# Reading a minibinder interface on 3-ketosteroid 9alpha-monooxygenase

A tryptophan sits on a strand of 3-ketosteroid 9alpha-monooxygenase subunit A from Nocardiaceae, in a site that mixes nonpolar and charged residues. Here a 71-residue minibinder is varied against that site. None of these binders has been made or assayed, so every structure and binding effect is a prediction.

Target: MTAVETGWHCLGPAEDYRDGRPHPIEAFGTKLVAFADRRGEIRILDARCPHMGGDLSYGSVVGDTLDCPIHRWRWDGNGEAAGGSPHPTPTRAWPTLERDHLLFVWHDPEDGPAPSNPR

Starting binder: SALSYIITLDDLEKIIEKLEKLSIEELKKEKERIHNEIVKRKKLKMPEDKIHLPYILYLLYRNELNRKLNQ

This is the structural model for those sequences.
């Protein structure tokens, strides 16, 4: 089994993620979904909705949230439920960084936190 | 696998350091070569994960070329 490198992983030009749609990303042995909020900040979540396992990449961006296609549960960019139904478990939010017009996502195979100041 | 097409910020910085040592002619040549490879892969309808890394590399070469031309 090959270990995945810890660090900021490049996902290409940030502007590609600012079209108002969710974007599926296959990486790190899982499926992620990227979307931009109303301020243009790009957010990345696990694509699997915690409620019933729906694929958030088939949902819709609604304001600052991503809407699950199954029961329309809404998830904000921090992975927390926003309206619809109280769910005890948030979905995973993956840290992002935009540098030189490129989008990066933090991944640590040991699930360590991203650095506070990525220099 | 998919991980071989996801470059890190640290790797990008190492590539940028190498690009800084290239001449304008070398940068132009490599930029064009990468561009042609991207066009070829798109015509073959290759998956986006096979296009992302070459496209990132293309942008790095273009940015360094532009930086040198503006000096």
């Amino acid at each position: 089994m090959t270990a995945v490198e810890t660090g900021w992983h490049c996902l290409g030009p940030a502007e590609d993620y600012r079209d108002g749609r969710p974007h599926p990303i296959e990486a790190f042995g899982t499926k992620l979904v990227a979307f931009a909020d109303r301020r243009g900040e790009i957010r990345i979540l696990d694509a699997r909705c915690p409620h019933m396992g729906g694929d958030l990449s088939y949902g819709s961006v609604v304001g600052d949230t991503l809407d699950c296609p199954i029961h329309r549960w809404r998830w904000d960019g921090n992975g927390e439920a926003a309206g619809g139904s109280p769910h005890p478990t948030p979905t995973r939010a993956w840290p992002t960084l935009e540098r030189d017009h490129l989008l990066f996502v933090w991944h640590d195979p040991e699930d360590g936190p991203a650095p506070s100041n990525p220099r | 696998s998919a991980l071989s097409y996801i470059i890190t910020l640290d790797d990008l910085e190492k590539i940028i350091e190498k690009l800084e040592k290239l001449s304008i002619e070398e940068l132009k040549k490599e930029k064009e070569r990468i561009h042609n490879e991207i066009v070829k892969r798109k015509k073959l309808k290759m998956p986006e994960d096979k296009i992302h890394l070459p496209y990132i590399l293309y942008l790095l070469y273009r940015n360094e070329l532009n930086r040198k031309l503006n000096q």

Each trial alters the working design, the best so far, and is compared with it.

## The helices and the loop before helix 1

Trial 1. What happens with I16K in helix 1 and L59V in helix 3?

Prediction: A large gain, and both replacements enter the working design. Binder I16 has no stable partner, whereas K16 forms a salt bridge with target D100. Position 59 moves from target P13 to L102, and binder N63 gains a hydrogen bond to the target's D100 backbone. The charge pairing plausibly helps, though neither replacement is tested alone.

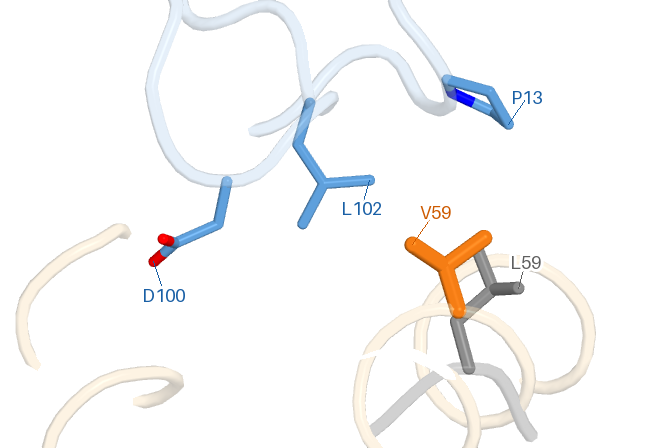
L59V, old side chain in gray and new in orange, with target P13, D100 and L102 in blue. These views use one predicted model apiece and draw its polar contacts as dashes; the text goes by what most predictions agree on, which may be fewer bonds.

Trial 2. How do the loop replacements I7Q and T8I fare?

Prediction: They rank far lower. Binder I7 shares a backbone hydrogen bond with target C10, while T8 hydrogen-bonds to target E5 and rests against H9. Isoleucine lacks threonine's hydroxyl, which may matter, but the variant cannot be placed reliably, leaving the cause open.

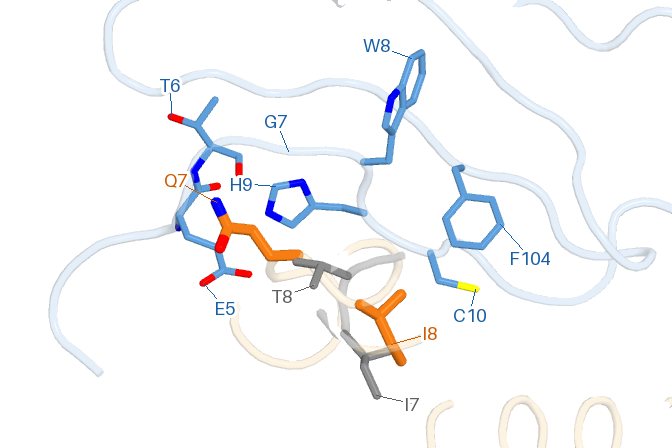
I7Q and T8I overlaid on the earlier pose, with target E5, H9 and C10.

Trial 3. What about Y5F in the loop and E13Q in helix 1?

Prediction: The pair is computed to be unfavorable. Position 5 makes no lasting contact either way. Glutamine at 13 removes a negative charge near target D100, which ought to ease repulsion, so the contacts do not explain the loss.

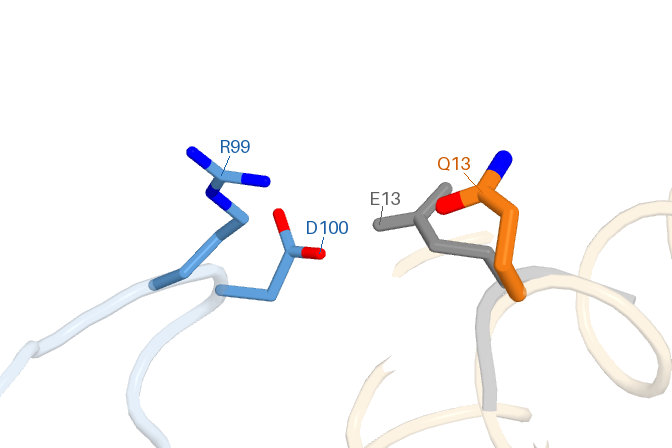
E13Q with target R99 and D100.

## Helix 1 and the strand around target W8

Trial 4. Where do L3Y in the loop and L9V in helix 1 leave the design?

Prediction: Far lower in the ranking. Binder L3 pairs its backbone with target E26. Binder L9 does the same with target W8 and nestles among W8, R99 and F104. Valine may be too short to fill that space, although the variant has no dependable pose to confirm it.

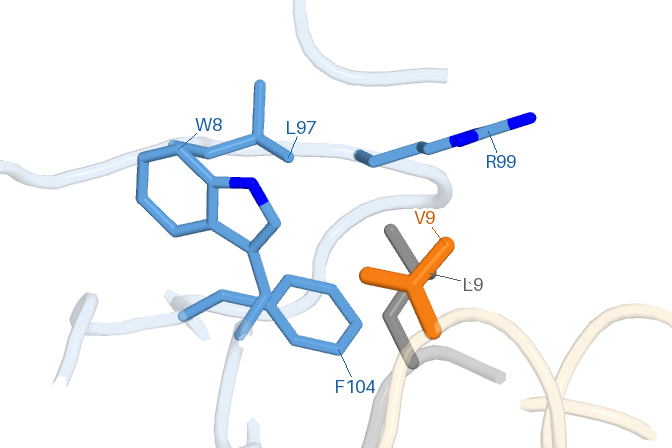
L9V with target W8, L97, R99 and F104.

Trial 5. What do the larger side chains of L9W and K16R bring?

Prediction: A large loss. Arginine keeps the charge that pairs binder K16 with target D100, while tryptophan may crowd the space beside target W8 and F104. How this variant sits is uncertain, so crowding remains an inference.

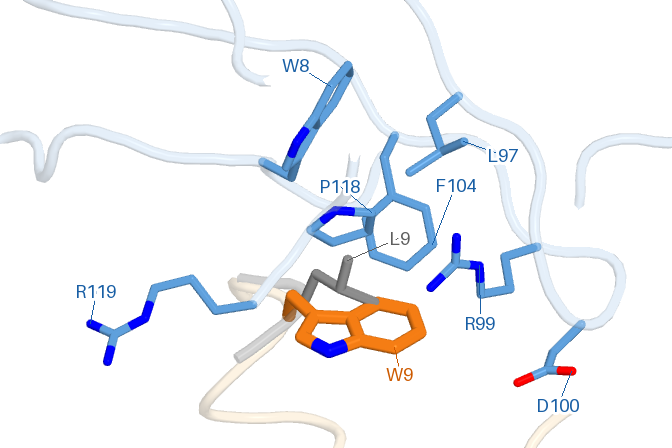
L9W with target W8, L97, R99 and F104.

Trial 6. How does helix 1 respond to L9I and L12R?

Prediction: The variant ranks far lower. Binder L12 lies against target C10 and F104, a nonpolar patch that probably suits arginine poorly. Isoleucine at 9 also branches closer to the backbone than leucine. No trustworthy placement emerges to distinguish these explanations.

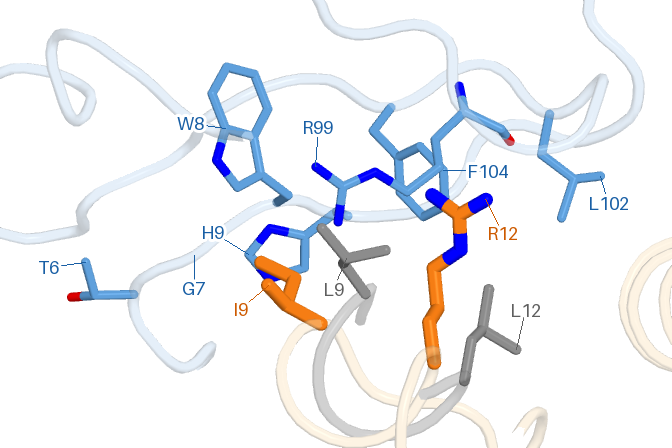
L9I and L12R overlaid on the earlier pose, with target W8, L102 and F104.

Trial 7. What follows from introducing two amides, T8Q and K16N?

Prediction: A large loss. Binder Q8 touches target W8 and H9 but gives up threonine's hydrogen bond to E5. Binder N16 reaches target D100 with a hydrogen bond in place of the salt bridge, and binder L12 leaves target C10. Weaker pairing with the two acidic residues is a plausible cause.

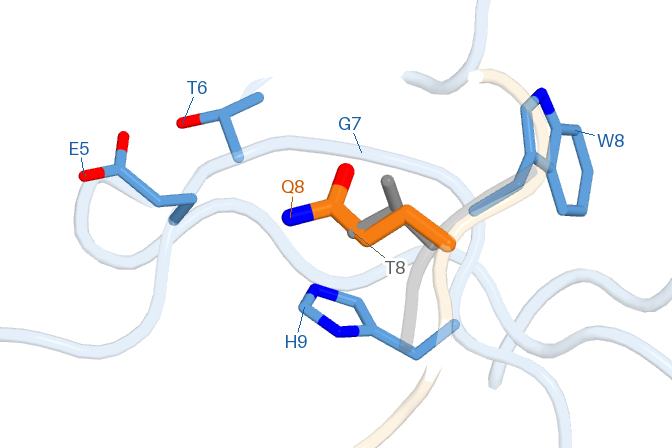
T8Q with target E5, W8 and H9.

Trial 8. How do I6Q in the loop and L9E in helix 1 compare?

Prediction: They are computed to be strongly unfavorable. Binder I6 covers target H9, C10 and F28, and binder L9 meets target W8 and F104. Polar groups probably fit these largely aromatic surfaces badly, even with target R99 nearby, but the variant's position is unresolved.

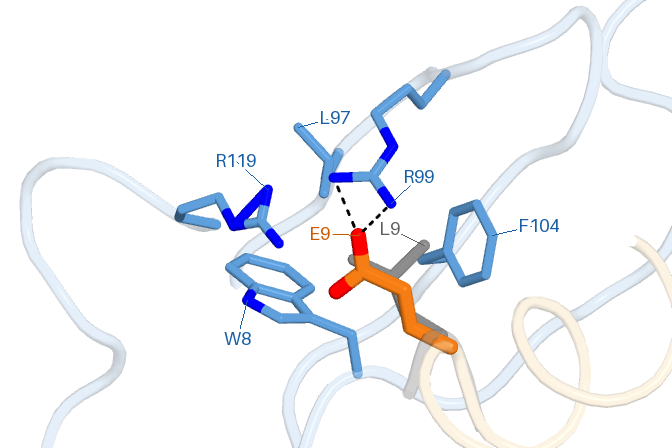
L9E with target W8, R99 and F104.

## Helix 3 and the leading loop

Trial 9. What is the effect of L3I in the loop and V59K in helix 3?

Prediction: A loss. Binder I3 keeps the backbone bond to target E26 and adds contact with L11. However, K59 only grazes target P13 where valine rested on L102, and binder N63 loses its bond to target D100. The helix 3 change looks the likelier cause.

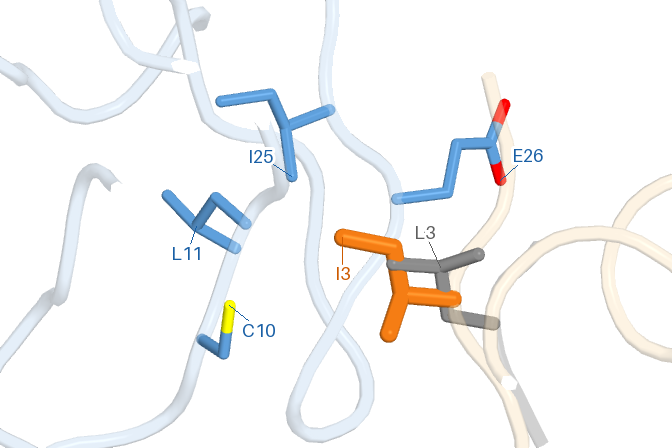
L3I with target L11, I25 and E26.

Trial 10. What comes of I7P in the loop and N63K in helix 3?

Prediction: The pair ranks far higher and is carried forward. Both positions keep their hydrogen bonds to the target backbone, at C10 and D100 respectively. Binder A2 now meets target E26 and binder Y55 bonds to target D16, while V59 leaves target L102. Proline may stiffen the loop and lysine may suit the acidic neighborhood, but their contributions cannot be separated.

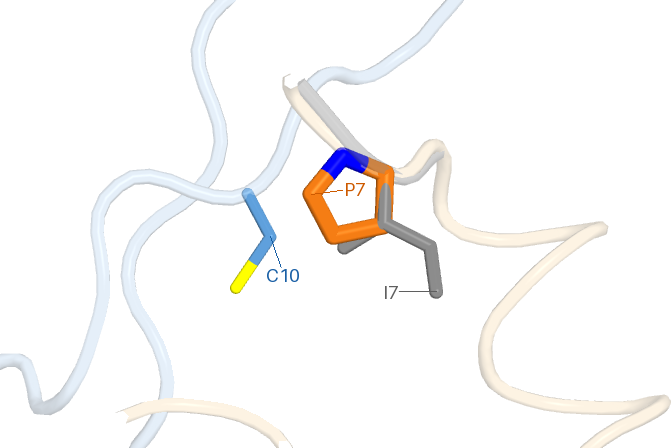
I7P with target C10.

Trial 11. How does L3Y fare alongside L60K in helix 3?

Prediction: It ranks lower. Binder Y3 loses the backbone bond to target E26, and position 60 only brushes target L102 either way. Binder K63 trades its hydrogen bond for a salt bridge with target D100, while K16 loses its own bridge and I6 leaves target F28. A loosened loop may contribute.

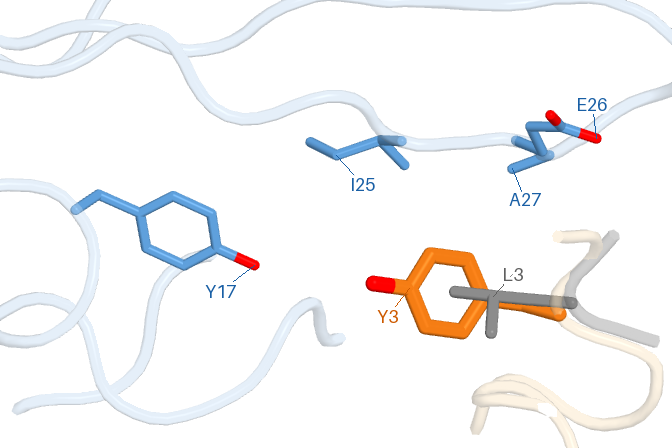
L3Y with target I25, E26 and A27.

## The surface around target P13 and L102

Trial 12. What do L12V in helix 1 and H52F in helix 3 do?

Prediction: The ranking is essentially unchanged. Binder V12 adds target L102 to its contacts, while F52 gives up histidine's hold on target C10 and L11. The pose shifts, gaining packing elsewhere but losing hydrogen bonds to target E26 and D16. These effects may cancel.

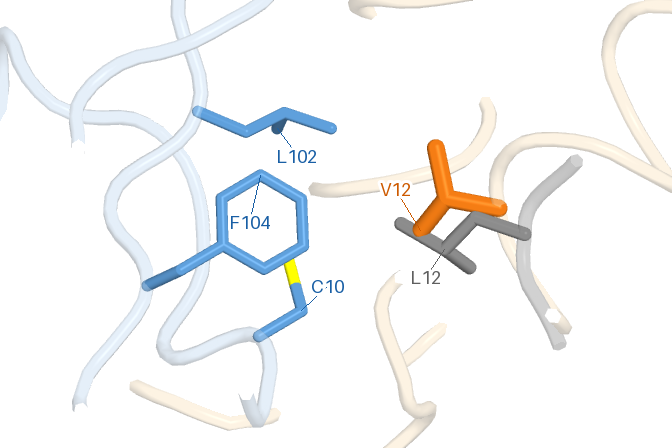
L12V with target C10, L102 and F104.

Trial 13. How does helix 3 respond to Y55N and I56D?

Prediction: With a large loss. Binder N55 still touches target P13 but no longer bonds to D16. Binder D56 gains a hydrogen bond to the target's G12 backbone, yet sets a charge against nonpolar C10 and L102, probably at a cost in lost hydration. The binder's loop also releases target E26 and F28.

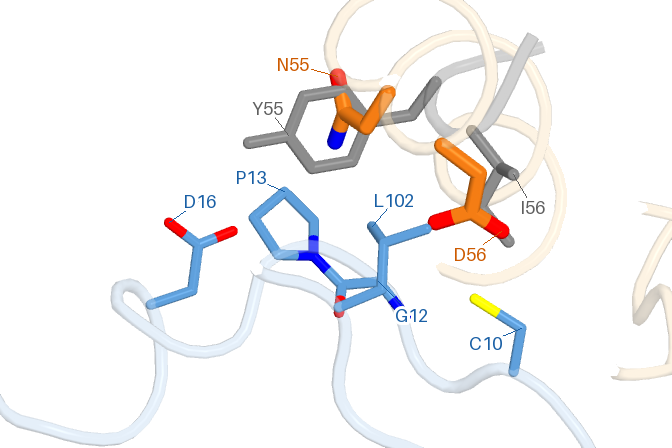
Y55N and I56D with target C10, G12, P13, D16 and L102.

Trial 14. What if L12V is paired with Y55K?

Prediction: A gain, and both join the working design. Binder K55 stays against target P13 and forms a salt bridge with D16 in place of tyrosine's hydrogen bond. Binder V12 exchanges target C10 for L102, which I56 now also reaches. Since L12V appears in the neutral trial 12, the new bridge is a tempting explanation, though unproven.

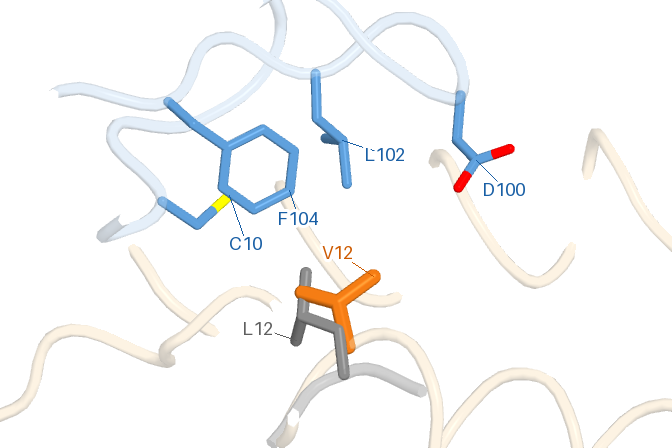
L12V with target C10, D100, L102 and F104.

Trial 15. What happens when K55T and I56K move the lysine one position along?

Prediction: The design ranks far lower. Binder T55 holds neither target P13 nor D16, and K56 keeps target G12 while losing C10 and L102. Loop contacts with target E26 and F28 vanish too. Together with trial 13, this suggests that position 56 suits neither charge.

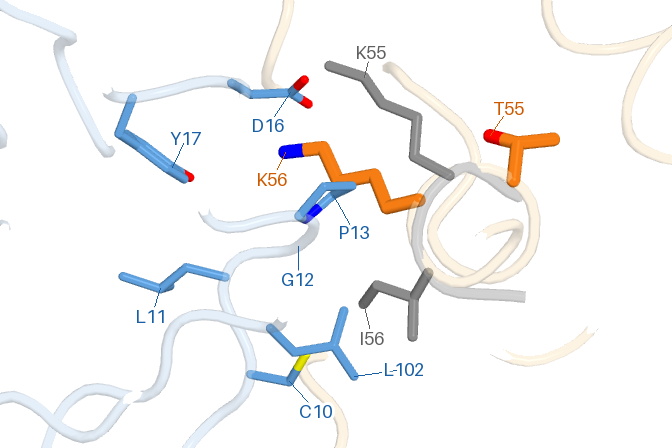
K55T and I56K with target C10, G12, P13, D16 and L102.

## Around target R99 and D100

Trial 16. How do L9F and E13D fare in helix 1?

Prediction: About level, so the working design stands. Binder F9 keeps leucine's contacts and adds target L97. Binder D13 forms a salt bridge with target R99 but remains near D100, and binder K16 now lies near the like charge of R99. Position 9 can apparently accommodate a phenyl ring, at least in this pairing.

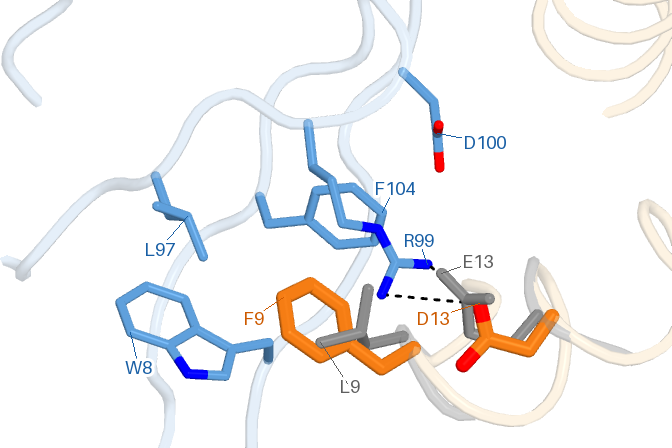
L9F and E13D with target W8, L97, R99, D100 and F104.

Trial 17. What about A2N in the loop and V59Y in helix 3?

Prediction: The pair is computed to be unfavorable. Position 2 leaves target E26 to bond with the A27 backbone. Binder Y59 bonds to the target's D100 backbone but loses H101, and binder V12 and I56 both come off target L102. Tyrosine's bulk may disturb that shared packing.

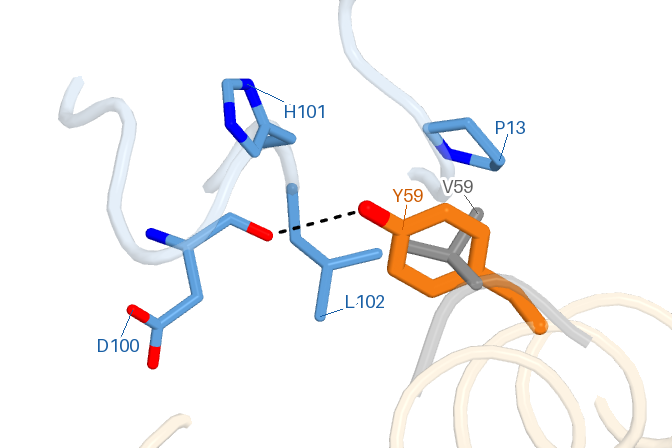
V59Y with target P13, D100, H101 and L102.

## The whole interface

The best design comes from trial 14. It carries I7P, L12V, I16K, Y55K, L59V and N63K, and ranks far above the start with a confidently predicted interface.

Final binder: SALSYIPTLDDVEKIKEKLEKLSIEELKKEKERIHNEIVKRKKLKMPEDKIHLPKILYVLYRKELNRKLNQ

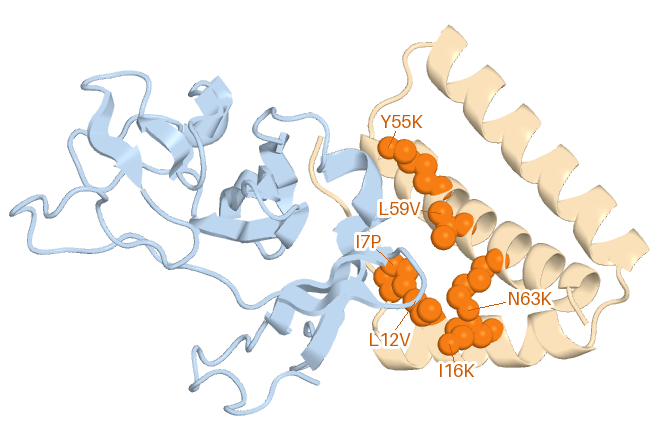
The final complex, target in pale blue and binder in pale orange, with side chains that differ from the start as orange spheres.

The predictions favor a binder whose backbone at positions 3, 7 and 9 pairs with target E26, C10 and W8. They also favor nonpolar side chains: isoleucine at 6, leucine or perhaps phenylalanine at 9, and compact aliphatic residues at 12, 56 and 59 around target L102. Lysines suit the acidic spots, with binder 16 and 63 facing target D100 and binder 55 facing target D16.

Because replacements come in pairs, single-position lessons remain inferences. Still, the predictions argue against charges at binder 9, 12, 56 and 59, against tyrosine at 3 or 59, and against trading established packing for an extra hydrogen bond.